An isoleucine in the first strand of RelE from Bartonella schoenbuchensis marked this site: the starting design, a 69-residue minibinder, ran a strand beside it and covered it with hydrophobic side chains. All structures and binding effects described here were computed, and none was measured.

Target sequence: MQTVIETMAYLTSAKEEGISSDELSDIISFIAANPSAGDLMQGTGGARKVRFPTKQKGKSGGYRIITFFSGQNTPVFLLDIYSKSSQGNLTKTERNELKKILTALLNEYRREI

Starting binder: SRREGLEAFLSFLRTGDPDKRFPTFRLRRAGGEEGTIEEYVEDLRRVPIFARFPEEDLEKLVRPAISMQ

Predicted structure:
Amino acid sequence: MQTVIETMAYLTSAKEEGISSDELSDIISFIAANPSAGDLMQGTGGARKVRFPTKQKGKSGGYRIITFFSGQNTPVFLLDIYSKSSQGNLTKTERNELKKILTALLNEYRREI
Amino acid sequence: SRREGLEAFLSFLRTGDPDKRFPTFRLRRAGGEEGTIEEYVEDLRRVPIFARFPEEDLEKLVRPAISMQ
């Protein structure tokens, strides 16, 4: 099972959506066991969109979780979450911002001396 | 707010700044299982951006990431 990295963007969005602590735990368990779940999102450099159910009223379409998994033995990043009822598809600008993040994650950081 | 969070994370990655004004990330495992600090350090080192961080710097990232509410 993979380690899960919850980014601040994900945690902020989860708080805004009123996602319960039980739901957060269920998401971690699912993603850790299924790191390749979801559909690749064009224009993001490898992010995936995962559909996740909820029983919360007003959220009958469930959640969409934006994830990144680069390969076996690496952590899975949770990059964002939103309910279908509160948010549409990511814009081109948002996908370009994800591409910048994923490009940064895949390049080694070098401190200059 | 979504855009704000992404920009903060990206800024953290670029600067490596010890300012600590921006929150880090949270580290979790399935079923409430707790990893050791050493295990999480090894997990982070597999991510290319962290591959060349000294171990002491990775521990500084991991410790708050496992205790964050």
């Amino acid at each position: 099972m993979q380690t899960v990295i919850e980014t601040m963007a994900y945690l902020t969005s989860a708080k805004e959506e009123g996602i319960s602590s039980d739901e957060l735990s269920d998401i971690i368990s699912f993603i850790a066991a299924n790191p390749s779940a979801g559909d690749l999102m064009q224009g993001t450099g490898g992010a995936r969109k995962v559909r996740f159910p909820t029983k919360q009223k007003g959220k009958s379409g469930g959640y969409r979780i934006i994830t990144f998994f680069s390969g076996q033995n690496t952590p899975v990043f949770l990059l964002d979450i939103y309910s279908k009822s509160s948010q549409g598809n990511l814009t081109k600008t948002e996908r370009n911002e994800l591409k910048k993040i994923l490009t940064a994650l895949l390049n080694e950081y070098r401190r200059e001396i | 707010s979504r855009r704000e969070g992404l920009e903060a994370f990206l800024s953290f990655l670029r600067t490596g700044d010890p300012d600590k004004r921006f929150p880090t990330f949270r580290l979790r495992r399935a079923g409430g299982e707790e990893g050791t600090i050493e295990e999480y350090v090894e997990d982070l080192r597999r991510v290319p951006i962290f591959a060349r961080f000294p171990e002491e710097d990775l521990e500084k990232l991991v410790r708050p990431a496992i205790s964050m509410q």

That isoleucine was target Ile5. Binder Arg26 and Arg28 paired through their backbones with target Glu6 and Val4, while the binder's first helix lay against target Ile101 and Leu105. Each variant was compared with the parent sequence, meaning the best design up to that point, and all mutations were in the binder.

The variant p.Thr24Pro + p.Ala30Pro was predicted to bind more tightly. Thr24 had only grazed target Met8, whereas Pro24 formed a backbone hydrogen bond with it. At the strand's other end, Pro30 kept alanine's packing on target Met1 and Ser29 and added Ala32. Proline restricts the backbone, so these loop residues may have steadied the strand, though their effects were not separated. Both entered the parent sequence.

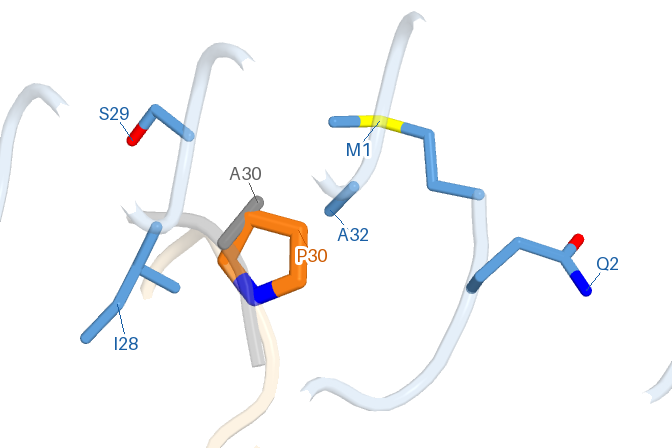
Close-up of p.Ala30Pro near target Met1, Ser29 and Ala32, with the old side chain gray, the new one orange and target residues blue. In every panel, a dashed line is a polar contact in that particular model; the text goes by what most predictions agree on, which may be fewer bonds.

With p.Phe53Lys, predicted binding was much weaker. Neither side chain at this loop position held a steady target contact, so direct contacts did not explain the drop. Phenylalanine may have supported the binder's own fold in a way that charged lysine could not.

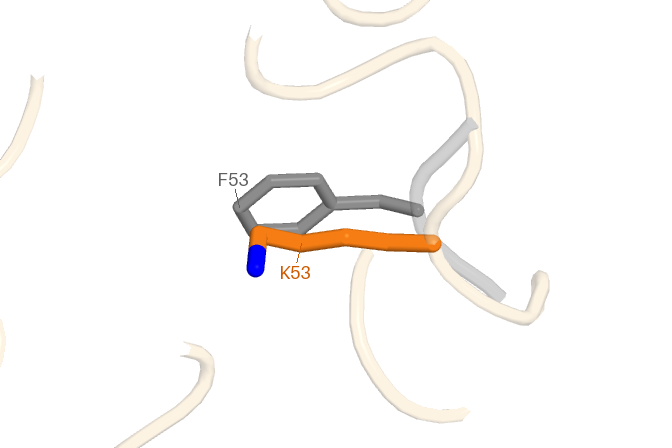
Close-up of p.Phe53Lys, with the old binder overlaid on the new pose and no target residue near enough to draw.

The mutation p.Phe25Gln was predicted to be very harmful. Phe25 had packed from the binder's strand onto target Ile5, and polar glutamine is a poor substitute against such a hydrophobic surface. The variant could not be placed reliably on the target, so its contacts remained uncertain.

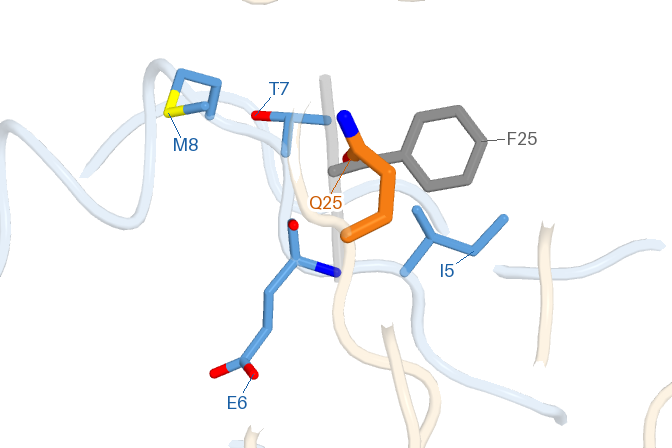
Close-up of p.Phe25Gln with target Ile5, Glu6, Thr7 and Met8.

The pair p.Arg2Tyr + p.Leu27Phe was expected to reduce affinity sharply. Near the binder's N-terminus, Arg2 had formed salt bridges with target Asp80 and Glu94 and a hydrogen bond with Gln87. Uncharged Tyr2 found no lasting partner, while Phe27 still packed on target Ile5 as leucine had. The lost charge pairing seemed the likelier cause, but neither mutation was tried alone.

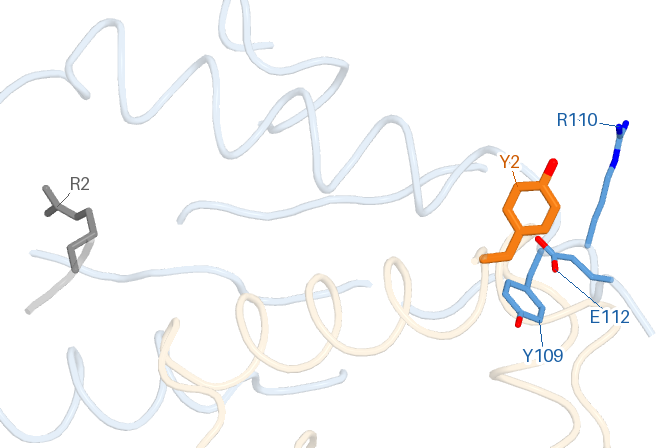
Close-up of p.Arg2Tyr with target Tyr109, Arg110 and Glu112, the old binder overlaid on the new pose.

For p.Arg3Ser, predicted binding was essentially unchanged. Arg3, just ahead of the first helix, had brushed target Thr93, and serine merely brushed target Glu97 instead. The arginine apparently contributed little, and the parent sequence was kept.

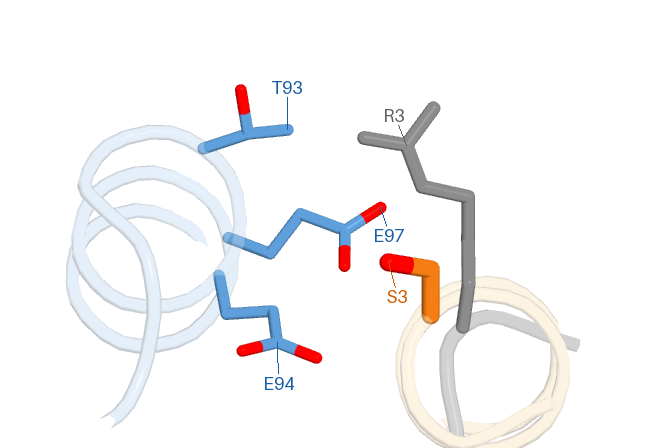
Close-up of p.Arg3Ser with target Thr93, Glu94 and Glu97.

At the same position, p.Arg3Leu was expected to enhance affinity. Where arginine had hardly met the target, leucine packed against target Glu94, Glu97, Leu98 and Ile101, a helical patch of hydrophobic side chains and glutamate stems. Binder Arg2 also shifted, leaving target Asp80 and gaining a hydrogen bond to the Gly88 backbone. Since serine had made no difference, the benefit probably came from added nonpolar packing rather than from removing arginine. Leu3 joined the parent sequence.

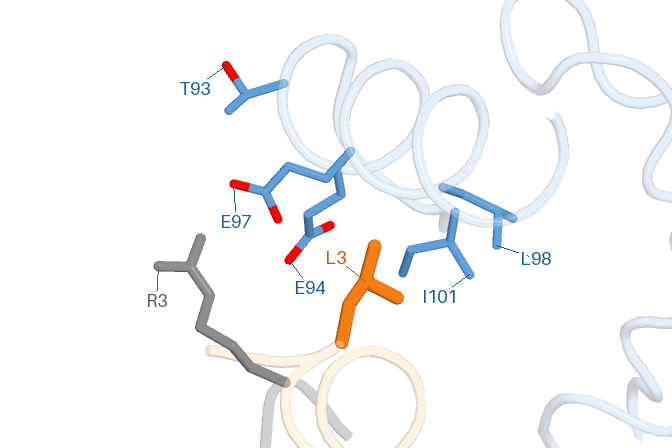
Close-up of p.Arg3Leu with target Thr93, Glu94, Glu97, Leu98 and Ile101.

The variant p.Gly5Leu was predicted to bind far more weakly. Gly5, in the first helix, had sat just within reach of target Ala9, and leucine packed on Ala9 and Thr12. However, binder Arg2 lost its hydrogen bond to target Gly88 and its packing on Glu94, and Leu3 left target Glu97. The extra bulk seemed to push the binder's N-terminus out of position.

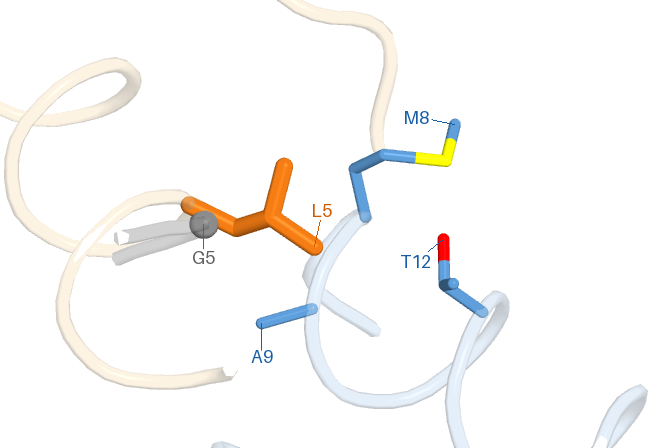
Close-up of p.Gly5Leu with target Met8, Ala9 and Thr12.

Predicted binding was also greatly reduced for p.Gly5Leu + p.Ile49Val. Leu5 pressed on target Met8 and Ala9, and binder Arg2 lost target Gln87 and Leu90. Loop residue Ile49 had packed on target Leu105 and made backbone hydrogen bonds with Leu105 and Glu108, none of which persisted with the shorter valine. Because Leu5 alone had been so costly, valine's share could not be judged.

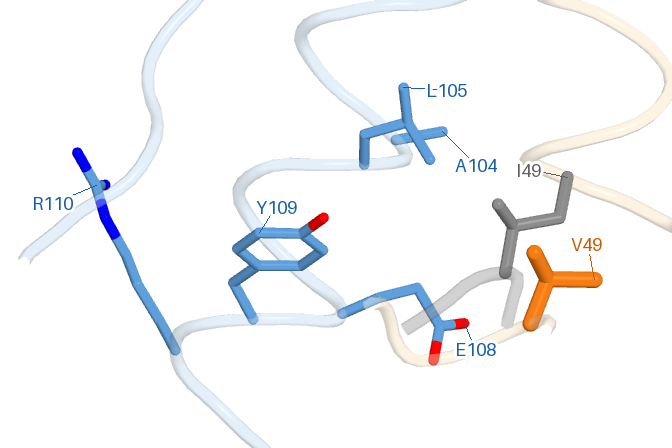
Close-up of p.Ile49Val with target Ala104, Leu105, Glu108, Tyr109 and Arg110.

The combination p.Gly5Leu + p.Arg46Lys was predicted to be strongly harmful. In the second helix, Lys46 preserved arginine's packing on target Asn73 and its hydrogen bond to that residue's backbone, and it also reached Thr74. Leu5 again met target Ala9 and Thr12 while binder Arg2 slipped away from target Gly88, which pointed toward the leucine.

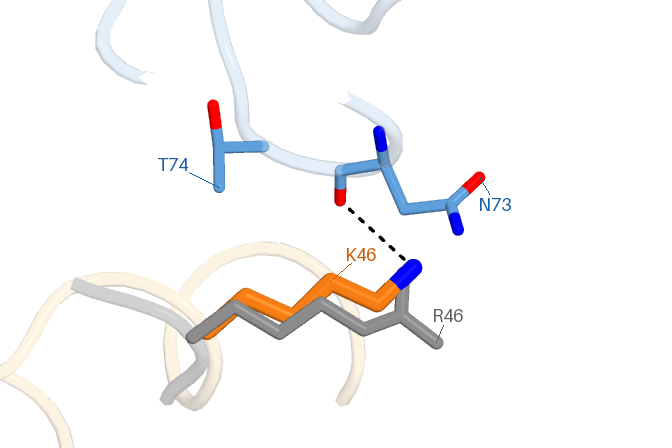
Close-up of p.Arg46Lys with target Asn73 and Thr74.

With p.Gly5Leu + p.Asp57Asn, predicted binding was much weaker. Position 57, in the third helix, had no stable target contact as either residue. Leu5 lay against target Met8 and Ala9, and binder Arg2 gave up contacts with target Gly88, Leu90 and Glu94. Removing the distant charge evidently did not offset the apparent crowding.

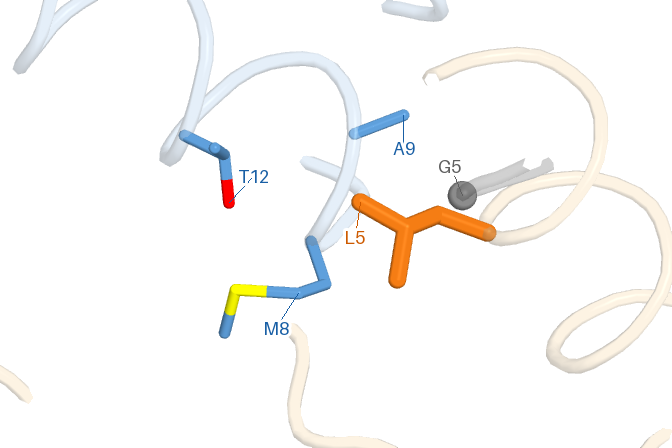
Close-up of p.Gly5Leu with target Met8, Ala9 and Thr12.

The variant p.Phe12Leu + p.Pro24Ile was predicted to be harmless, though no improvement. Ile24 retained the backbone hydrogen bond with target Met8, so that bond did not require proline. In the first helix, Leu12 lost the hydrogen bond that Phe12's backbone had made to target Arg110, while binder Leu13 switched from target Arg110 to Arg111. The target's tail seemed able to rearrange at little cost. The parent sequence stayed as it was.

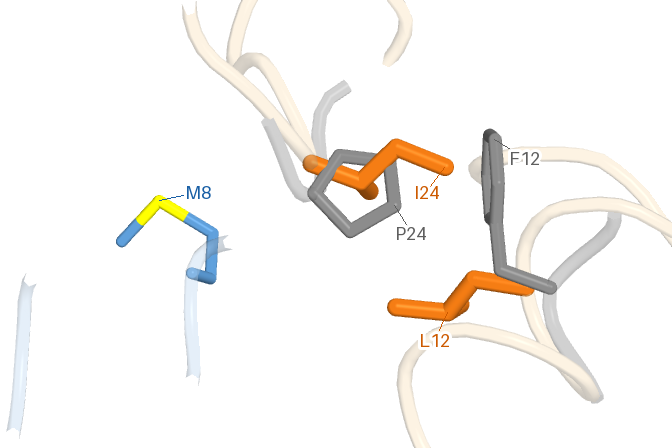
Close-up of p.Pro24Ile + p.Phe12Leu with target Met8.

The pair p.Glu7Asp + p.Arg52Gln was expected to reduce affinity. Asp7, in the first helix, remained close to the like-charged target Glu97, so shortening the side chain left that mismatch in place. Loop residue 52 traded packing on target Tyr109 for Glu108, and binder Arg14 lost its salt bridge to target Glu108. Removing a positive charge beside that glutamate may have hurt, although either mutation could have been responsible.

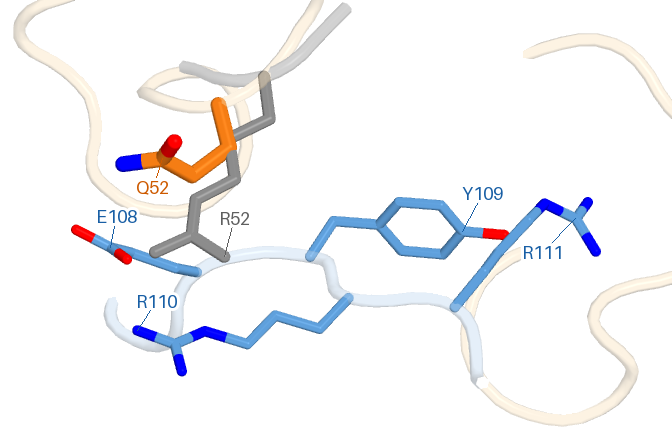
Close-up of p.Arg52Gln with target Glu108, Tyr109, Arg110 and Arg111.

For p.Ile49Phe, predicted binding was drastically reduced. Phenylalanine kept neither isoleucine's packing on target Leu105 nor its backbone bonds to Leu105 and Glu108, and even distant binder Arg2 lost contacts. Valine had also failed to hold this spot, albeit alongside Leu5, suggesting that it needed a particular size and shape as well as hydrophobicity.

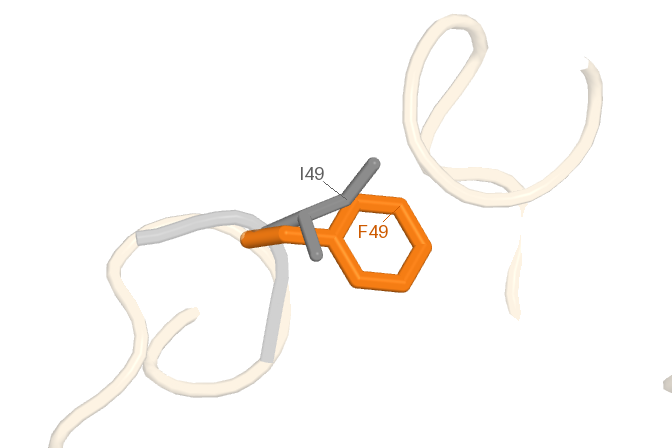
Close-up of p.Ile49Phe, with the old binder overlaid on the new pose and no target residue in drawing range.

The variant p.Leu13Val + p.Arg28Trp was predicted to bind more weakly. On the strand, Trp28 kept arginine's backbone pairing with target Val4 and packing on Ile28, and added packing on Val4 and Ala32. Val13's backbone bonded to target Arg111 in place of Arg110. A similar switch had been tolerated earlier, so the contacts gave no clear cause. Valine's poor helix propensity was one possibility.

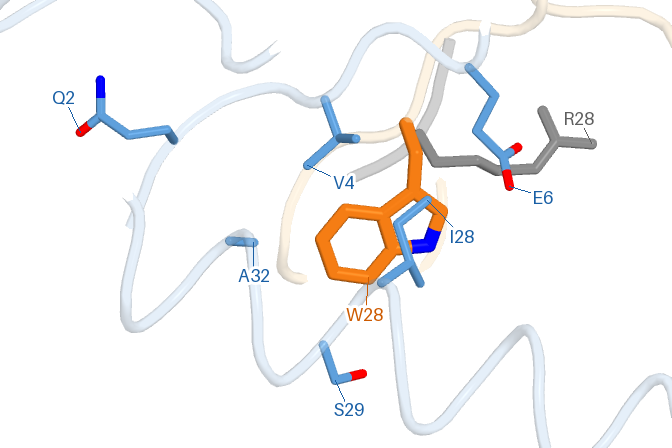
Close-up of p.Arg28Trp with target Val4, Glu6, Ile28, Ser29 and Ala32.

On its own, p.Arg46Lys left predicted binding about the same. Lysine no longer packed on target Asn73 but still donated a hydrogen bond to its backbone, a job either basic side chain can do. This supported blaming Leu5 for the earlier paired result. The parent sequence kept arginine.

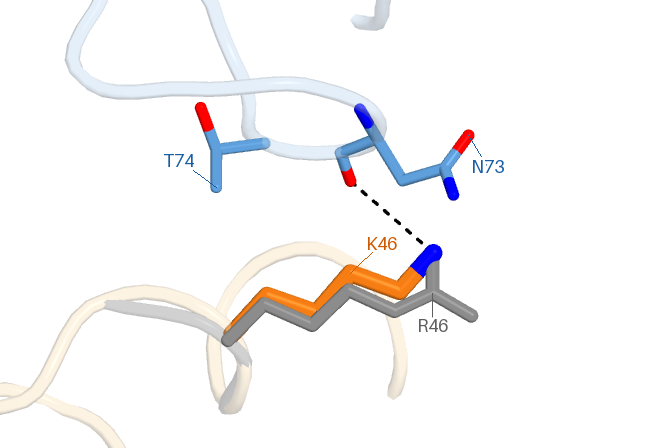
Close-up of p.Arg46Lys with target Asn73 and Thr74.

Predicted binding was weaker with p.Ser1Tyr + p.Pro48Lys. The terminal tyrosine, like serine, only skimmed target Glu97. Lys48 retained packing on target Leu106 but exchanged Tyr109 for Glu108. Losing proline may have loosened the loop that presented binder Ile49, though the pair did not isolate that effect.

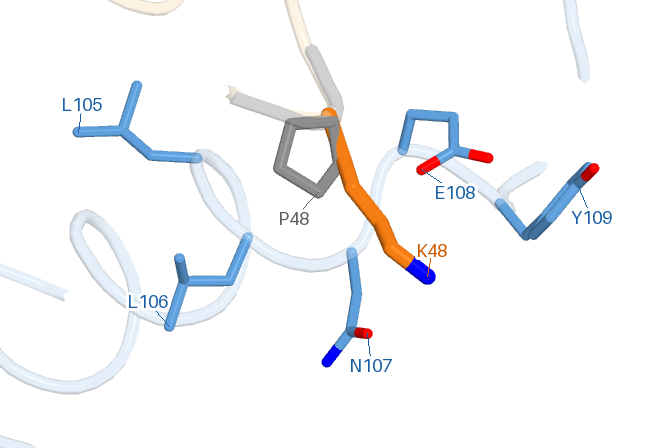
Close-up of p.Pro48Lys with target Leu105, Leu106, Asn107, Glu108 and Tyr109.

The pair p.Arg29Met + p.Phe53Met was predicted to be harmful. Just past the strand, Arg29 had hydrogen-bonded to target Thr3, which methionine scarcely reached. Phe53, which packed on target Arg110 in this parent sequence, gave way to a methionine resting on Tyr109, and the binder's first helix lost bonds to the target's tail. Either the missing polar bond or the missing ring could have mattered.

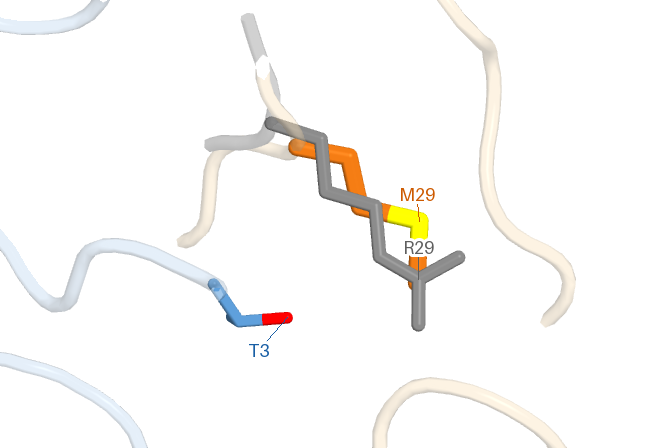
Close-up of p.Arg29Met with target Thr3.

The best design overall carried p.Arg3Leu + p.Thr24Pro + p.Ala30Pro. It was predicted to bind much more tightly than the starting design, and its interface was modelled with confidence.

Final binder: SRLEGLEAFLSFLRTGDPDKRFPPFRLRRPGGEEGTIEEYVEDLRRVPIFARFPEEDLEKLVRPAISMQ

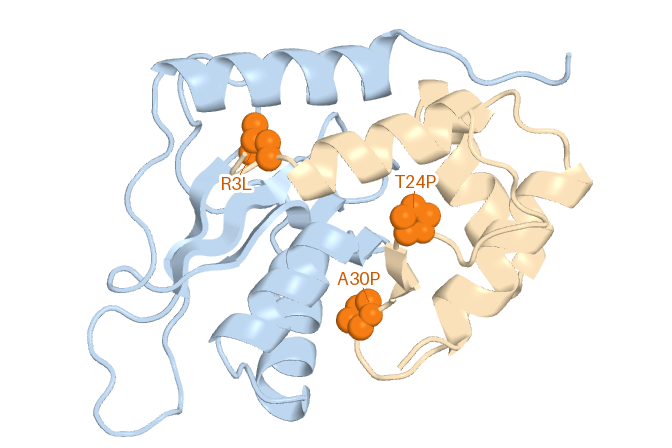
The whole final complex, with the target pale blue, the binder pale orange and the side chains that differ from the start as orange spheres.

For this target, the predictions favored a binder strand paired with target Val4, Glu6 and Met8, with hydrophobic Phe25 and Leu27 covering target Ile5. Prolines flanking that strand were favored as a pair, though position 24 also accepted isoleucine. At the binder's N-terminus, they favored leucine at position 3 against target Leu98 and Ile101, glycine at 5 beside target Ala9 and, less certainly, arginine at 2 near target Glu94 and Gln87. Farther along, they favored isoleucine at 49 against target Leu105 and phenylalanine at 53, while position 46 took arginine or lysine facing target Asn73.

The predictions argued against leucine-sized bulk at binder position 5, a polar residue at 25, an aromatic ring at 49 and lysine at 53. Added packing was favored where it filled an available patch, as with Leu3, and disfavored where it appeared to dislodge existing anchors, as with Leu5.